Researcher: The target is NADH dehydrogenase [ubiquinone] 1 beta subcomplex subunit 7: MAHHGEKPEQSLEDMEAELSQPREMLISEEEMDAERLPIGYRDYCAHLLVPLNRCRQECFYLPWKCTHERHVYEGCQYEEYKRRKKWMLIEKEKLKRAQEKQA

The starting antibody Fv is: VH: EVQLVESGGGLVQPGGSLRLSCAASGYTIRDYAINWVRQAPGKGLEWVGRIVPKYEYIQYSGKFKGRFTISADTSKNTAYLQMNSLRAEDTAVYYCARGGKYTPRLLDVWGQGTLVTVSS VL: DIQMTQSPSSLSASVGDRVTITCRSSQSLLSKKGNNKLEWYQQKPGKAPKLLIYKASNLQSGVPSRFSGSGSGTDFTLTISSLQPEDFATYYCFQTLISPWTFGQGTKVEIK

Computed backbone of the complex, before any changes:
């Protein structure tokens, strides 16, 4: 049986403060309009969809092409998933703390 | 302290090639945009392009018609500008400049520049 | 491409003067989210540029309050309320709305 804390914990407050920082997108709304990105894809990773779409068009949408562009885009989406997961953990801990305060 | 130091400038003949380096210290470049900006002697500033290393996301000014390539090596904490088919009008001081982590469209930290002279 | 035109190209001024520099873009720099993607940079001879103002009017940290930015859309102004000896430099506006990003041609502020 094994357990180990690898490094100092980031406090709930520090994690929330970091996640709450406003972030500019790397691509502007005007640039997304020029690239004709669908509204459902205009998230924080939109800048990476542009080169992926261009590669797919150039390679006739063959499924084994554009692997690099796809990996980079999927990597960005995974980082965004991890951000949502961290928010979920923050909310779970806040609920736990609120329940512990009930006397 | 966050610092950027350009290197690799020098004298080169027309048609030649040169690779500039932008070595970062005091932070890791993976999450930050790195821009290249140049300035011909006695002239104004001109944006060349930028890279965000963790995504390999690169934009260029079209003026350079594929002659310049921007890259980065996160293991060396360094960005690069590869310049090919150099012309006399490419003579300039070349700067690298960092974007903020959450404000990647700003140029908030600059290097001191490196001079490239293209002369026959 | 968005062209950026500064006026004047140069000016001479004395310490204590109020200095106004204008920048006009060929297209509106006001984003759909309501922000002007216009910045001002200061460059002293032999030195790298320094960010002064972002989003047209926001003062960068560490920049003296005598600097201010105003304007929206296509017309923007940098104002130095009381010119100091260290302010003699060249000033550039810069747009980041649409790639390629572009600088104005610069305004040189010289000692009278």

Where is the site?

Modeller: It spans the target's loop from Glu24 to Ser28, an acidic helix from Glu29 to Ala34, and helical residues including His47, Leu48, Arg54 and Val72. HC and LC denote the antibody's heavy and light chains, each numbered sequentially. All structures and outcomes here come from computation, with nothing measured. The starting design has no reliably predicted pose.

Researcher: What does HC K54D + LC L97R do?

Modeller: The modelled interaction gets weaker. The antibody is not placed reliably before or after, so contacts offer no explanation.

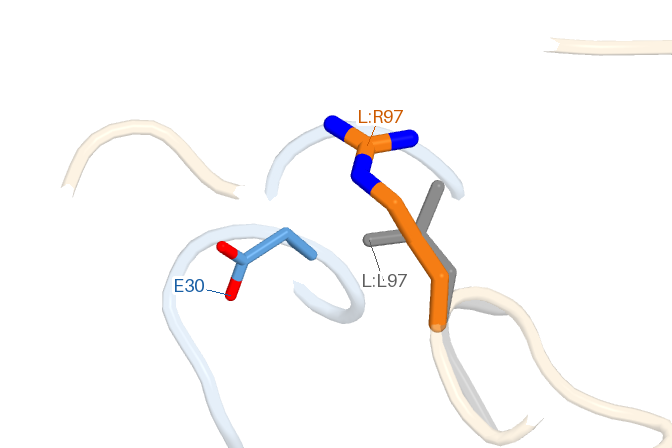
LC L97R near target Glu30, with the old binder overlaid on the new pose; close-ups show old side chains gray, new ones orange and target residues blue. These views use one predicted model apiece and draw its polar contacts as dashes; the text goes by what most predictions agree on, which may be fewer bonds.

Researcher: And HC Y57P + LC K32G?

Modeller: This is predicted to diminish binding. It removes an aromatic ring from CDR-H2 and a positive charge from CDR-L1, but the pose stays uncertain.

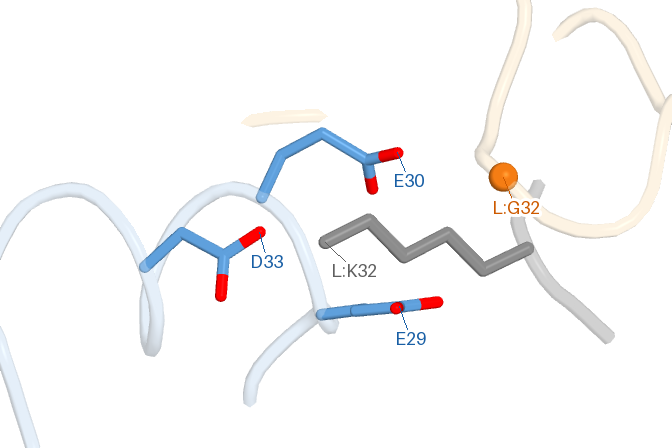
LC K32G with target Glu29, Glu30 and Asp33.

Researcher: What about HC R105H + LC S31H?

Modeller: The pair is predicted to be harmful. Again there is no trustworthy pose to interpret, and the start remains the working design.

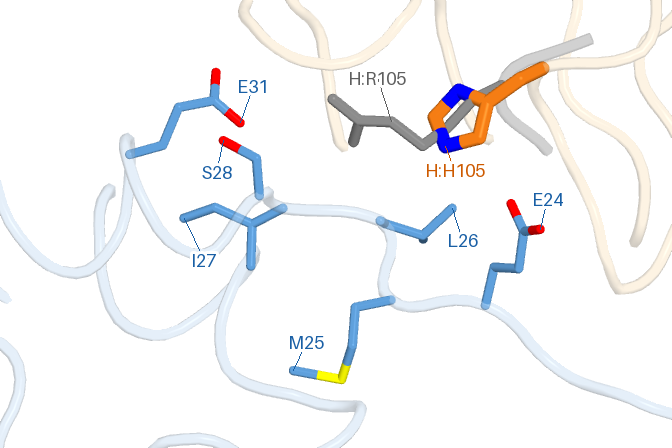
HC R105H with target Glu24, Leu26 and Glu31.

Researcher: How does HC L107I fare?

Modeller: It is predicted to boost binding and enters the working design, which now has an interpretable pose. HC Ile107 makes no consistent target contact, so the effect may be indirect, with its beta-branched side chain shaping CDR-H3.

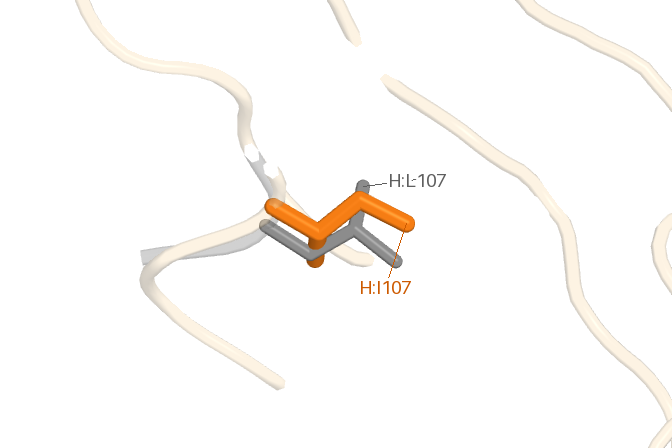
HC L107I, with no target residue near enough to draw.

Researcher: What happens with HC Y102H + LC W101K?

Modeller: The modelled interaction gets much weaker, and the pose becomes unreliable. HC Tyr102 lay against target Gln21 and Arg23, with a main-chain hydrogen bond to Glu24, while LC Trp101 only grazed target Glu31. Either substitution could be responsible.

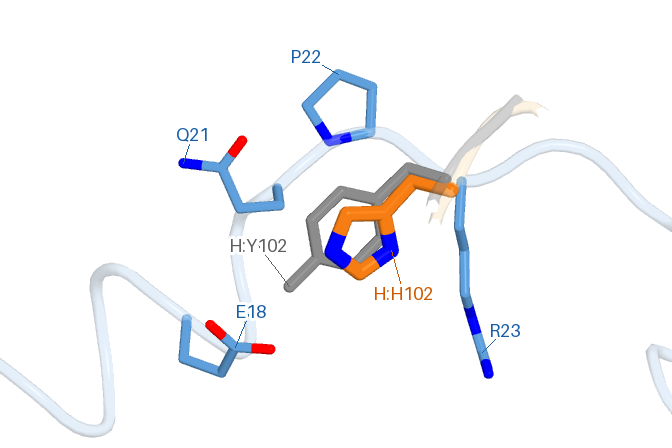
HC Y102H with target Gln21, Pro22 and Arg23.

Researcher: And HC Y55H + Y57W?

Modeller: These are predicted to be helpful, and both are kept. HC Trp57 retains the tyrosine's contacts with target Leu26, His47 and Leu48, reaches Pro51 and hydrogen-bonds to the His47 backbone. The broad indole plausibly suits this largely nonpolar patch. HC His55 keeps target Leu48 but gives up His47 and Cys76. The two contributions cannot be separated.

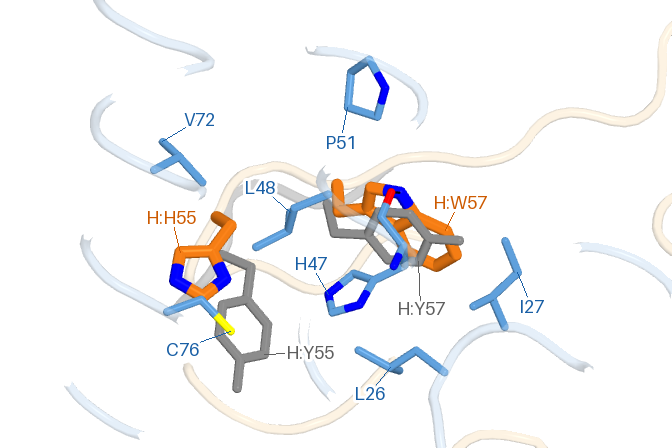
HC Y55H + Y57W with target Leu26, His47, Leu48 and Pro51.

Researcher: What comes of HC P104E + LC L97K?

Modeller: Predicted binding diminishes, and the pose shifts. HC Pro104 rested on target Glu24 and Leu26, whereas glutamate finds no stable contact, perhaps repelled by the acidic surroundings. LC Lys97 still meets target Glu30, but the main-chain hydrogen bond to Ser28 is lost.

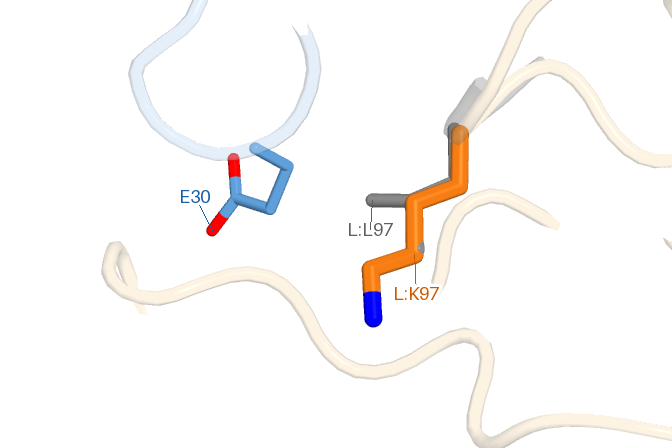
LC L97K near target Glu30, with the old binder overlaid on the new pose.

Researcher: How about HC Y102R + LC L97Y?

Modeller: The modelled interaction weakens. Both positions keep their contacts, and HC Arg102 adds target Pro22. The cost may lie elsewhere, as target Glu24 loses a hydrogen bond with HC Arg105 and a salt bridge with LC Lys37.

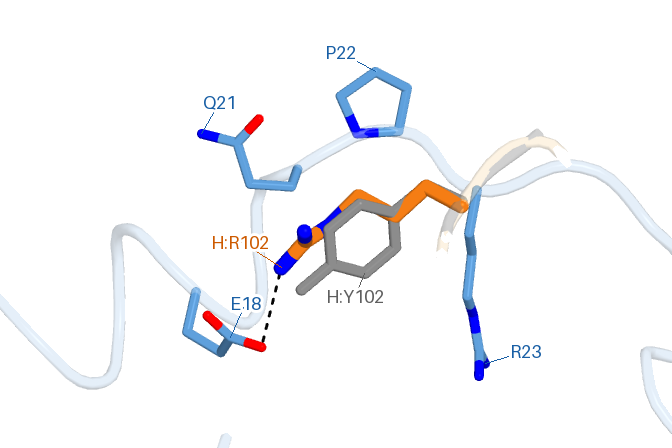
HC Y102R with target Gln21, Pro22 and Arg23.

Researcher: And HC H55Y + LC K32R + LC S99F?

Modeller: Together they are predicted to be harmful, despite added contacts. HC Tyr55 regains target His47 and Cys76 and reaches Val72, and LC Phe99 leans on target Glu31. LC Arg32 adds a salt bridge with target Glu29 but sits near the like charge of Arg42. That repulsion may contribute, as may HC Trp57 leaving target Leu48.

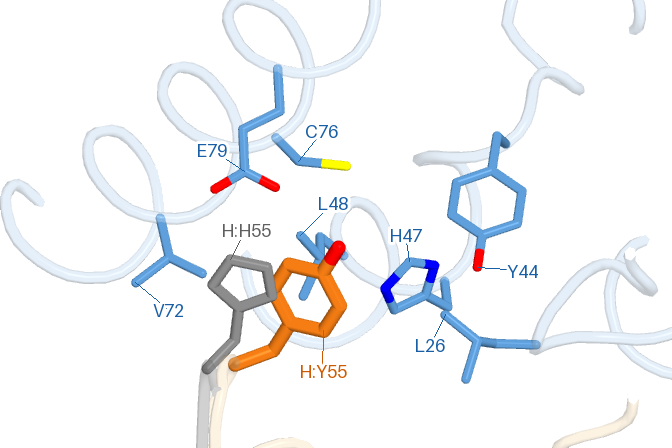
HC H55Y with target His47, Leu48, Val72 and Cys76.

Researcher: What does LC K32H + I98R do?

Modeller: It is predicted to diminish binding. LC Lys32 formed a salt bridge with target Asp33, which the shorter, mostly neutral histidine lacks. LC Arg98 lies against target Glu30 as isoleucine did, without a compensating salt bridge.

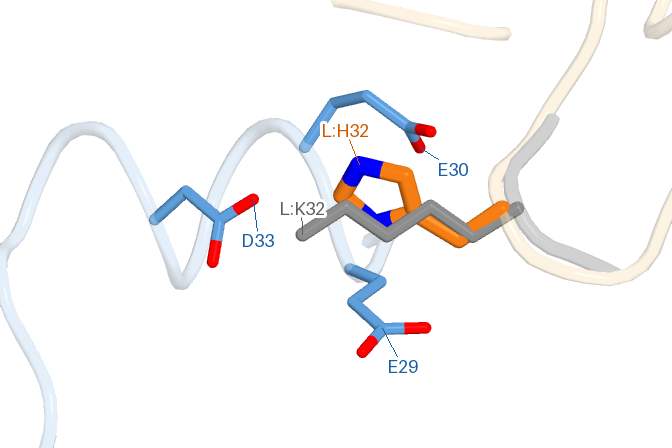
LC K32H with target Glu29, Glu30 and Asp33.

Researcher: What about HC T103R + LC L30Y?

Modeller: The modelled interaction gets stronger, and both join the working design. HC Arg103 lies against target Glu24, which threonine only brushed; a long, positive side chain plausibly suits that acidic spot. LC Tyr30, like leucine, hardly reaches target Glu30. Meanwhile HC Arg105 moves from target Glu24 to Leu26 and Ile27, and HC Trp57 also gains Ile27, so the benefit may be shared.

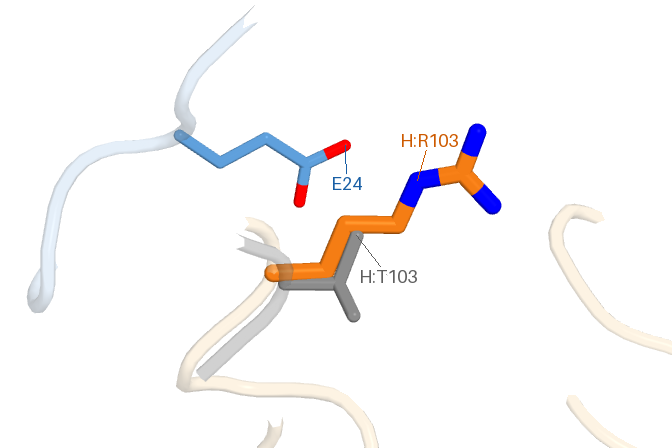
HC T103R with target Glu24.

Researcher: And LC S99N alone?

Modeller: It is predicted to be harmless, with about the same outcome, and the working design keeps serine. The hydrogen bond to target Glu31 uses the antibody's main chain, which may explain why either small polar side chain serves.

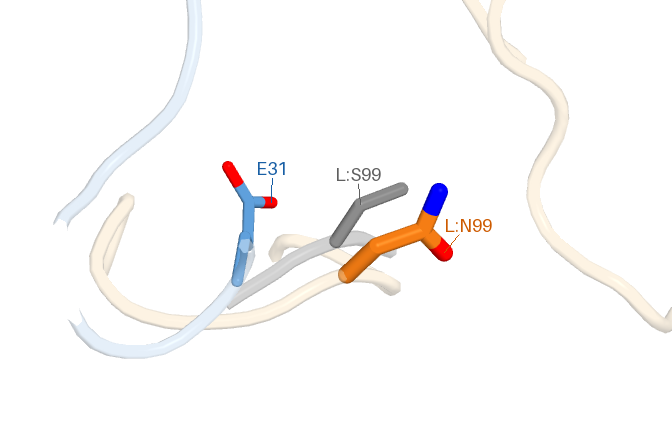
LC S99N with target Glu31.

Researcher: How does HC W57L + Y102Q fare?

Modeller: Predicted binding falls sharply, and no reliable pose remains. Leucine lacks the broad ring and hydrogen-bond donor that HC Trp57 offered the patch around target His47. HC Tyr102, which lay on target Gln21 and Arg23, goes too, so the blame cannot be divided.

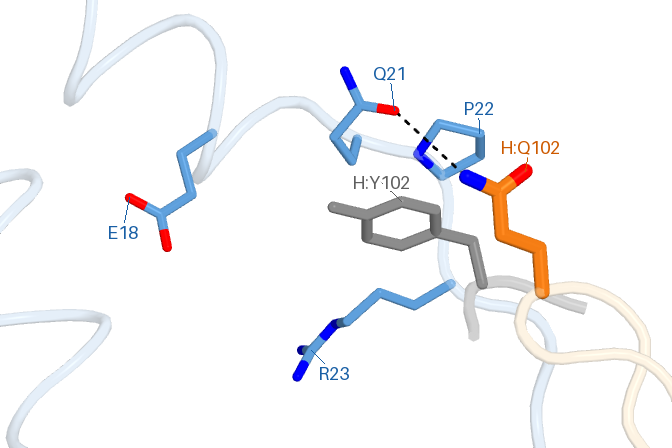
HC Y102Q with target Gln21, Pro22 and Arg23.

Researcher: What happens with HC K101I + HC Y102H + LC S99N?

Modeller: The combination is predicted to boost binding and is carried forward, with a shifted pose. HC Ile101 skims target Leu26, where lysine skimmed Glu18. HC His102 leaves target Gln21 and Arg23, and LC Asn99 trades target Glu31 for a faint touch on Arg54. The gain may come from the repositioning: HC His55 meets target Leu26, HC Glu56 meets Val72, and the main chain of HC Tyr60 hydrogen-bonds to Arg54. Evidently the ring of HC Tyr102 is dispensable in this setting.

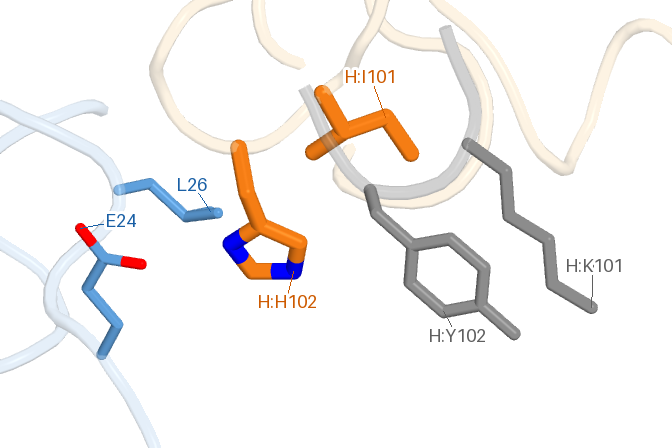
HC K101I + Y102H with target Glu24 and Leu26, the old binder overlaid on the new pose.

Researcher: And HC H55V + HC R105V + LC N99Q?

Modeller: These are predicted to be very harmful. HC Arg105 hydrogen-bonded to the target's Leu26 backbone and formed a salt bridge with Glu31; valine can do neither. HC Arg103 switches from target Glu24 to Glu31. HC Val55 only grazes Leu26, where histidine sat firmly, and LC Gln99 scarcely meets the target.

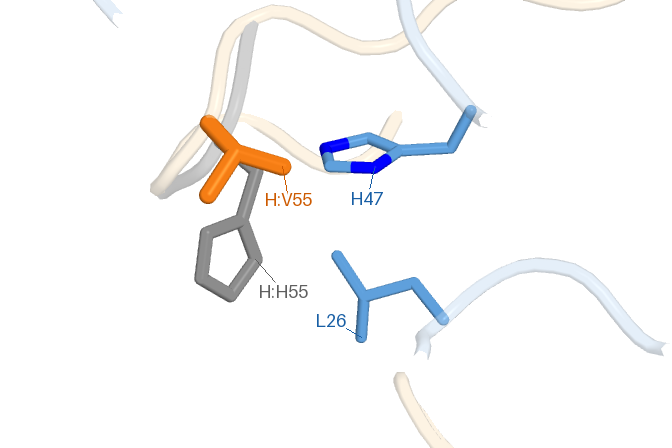
HC H55V with target Leu26 and His47.

Researcher: What about HC R105Y + LC S31Y?

Modeller: The modelled interaction gets far weaker, leaving no dependable pose. LC Ser31 had little contact with target Glu30, though a bulky ring there could interfere. The likelier cause is that HC Tyr105 cannot replace arginine's charge pairing with target Glu31.

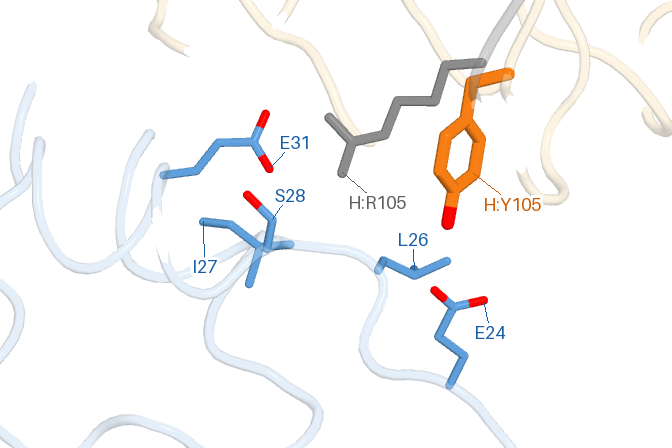
HC R105Y overlaid on the earlier design's pose, with target Glu24, Leu26 and Glu31.

Researcher: And HC H55I + HC R105N + LC N99E?

Modeller: This is predicted to diminish binding greatly, although LC Glu99 gains a salt bridge with target Arg54. HC Asn105, short and neutral, holds no lasting contact, HC Ile55 only brushes target Leu26, and HC Arg103 again leaves target Glu24 for Glu31. Every replacement of HC Arg105 accompanies a worse prediction, though none is made alone.

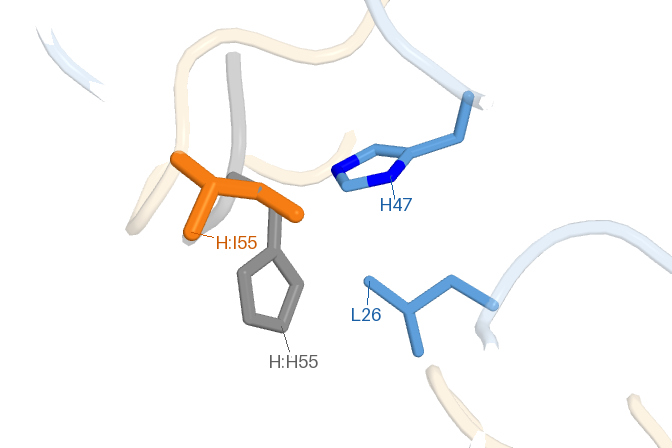
HC H55I with target Leu26 and His47.

Researcher: Which design is best overall?

Modeller: The one combining HC Y55H + Y57W + K101I + Y102H + T103R + L107I with LC L30Y + S99N. It has a confidently modelled interface and far better predicted binding than the start: VH: EVQLVESGGGLVQPGGSLRLSCAASGYTIRDYAINWVRQAPGKGLEWVGRIVPKHEWIQYSGKFKGRFTISADTSKNTAYLQMNSLRAEDTAVYYCARGGIHRPRLIDVWGQGTLVTVSS VL: DIQMTQSPSSLSASVGDRVTITCRSSQSLYSKKGNNKLEWYQQKPGKAPKLLIYKASNLQSGVPSRFSGSGSGTDFTLTISSLQPEDFATYYCFQTLINPWTFGQGTKVEIK

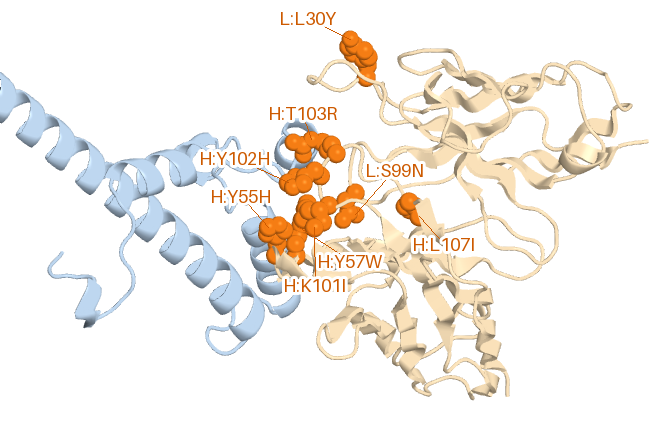
The final complex, with the target pale blue, the binder pale orange and side chains that differ from the start as orange spheres.

Researcher: What does this target want from a binder?

Modeller: The predictions favor long, positive side chains along its acidic stretch. HC Arg103 pairs with target Glu24 and HC Arg105 with Glu31, and both hydrogen-bond to the target loop's backbone. LC Lys32 pairs with target Glu29 and Asp33, while nonpolar LC Leu97 and Ile98 rest against Glu30.

They also favor a large aromatic hydrogen-bond donor, HC Trp57, across target Leu26, Ile27, His47 and Leu48, with HC His55 alongside and isoleucine at HC 107 away from the interface.

They argue against neutral replacements for HC Arg105 or LC Lys32, losing the ring at HC 57, and an acid at HC 104, although these lessons come from combined substitutions. Positive charge is not favored everywhere: designs with arginine or lysine at LC 97, or arginine at LC 98, fare worse.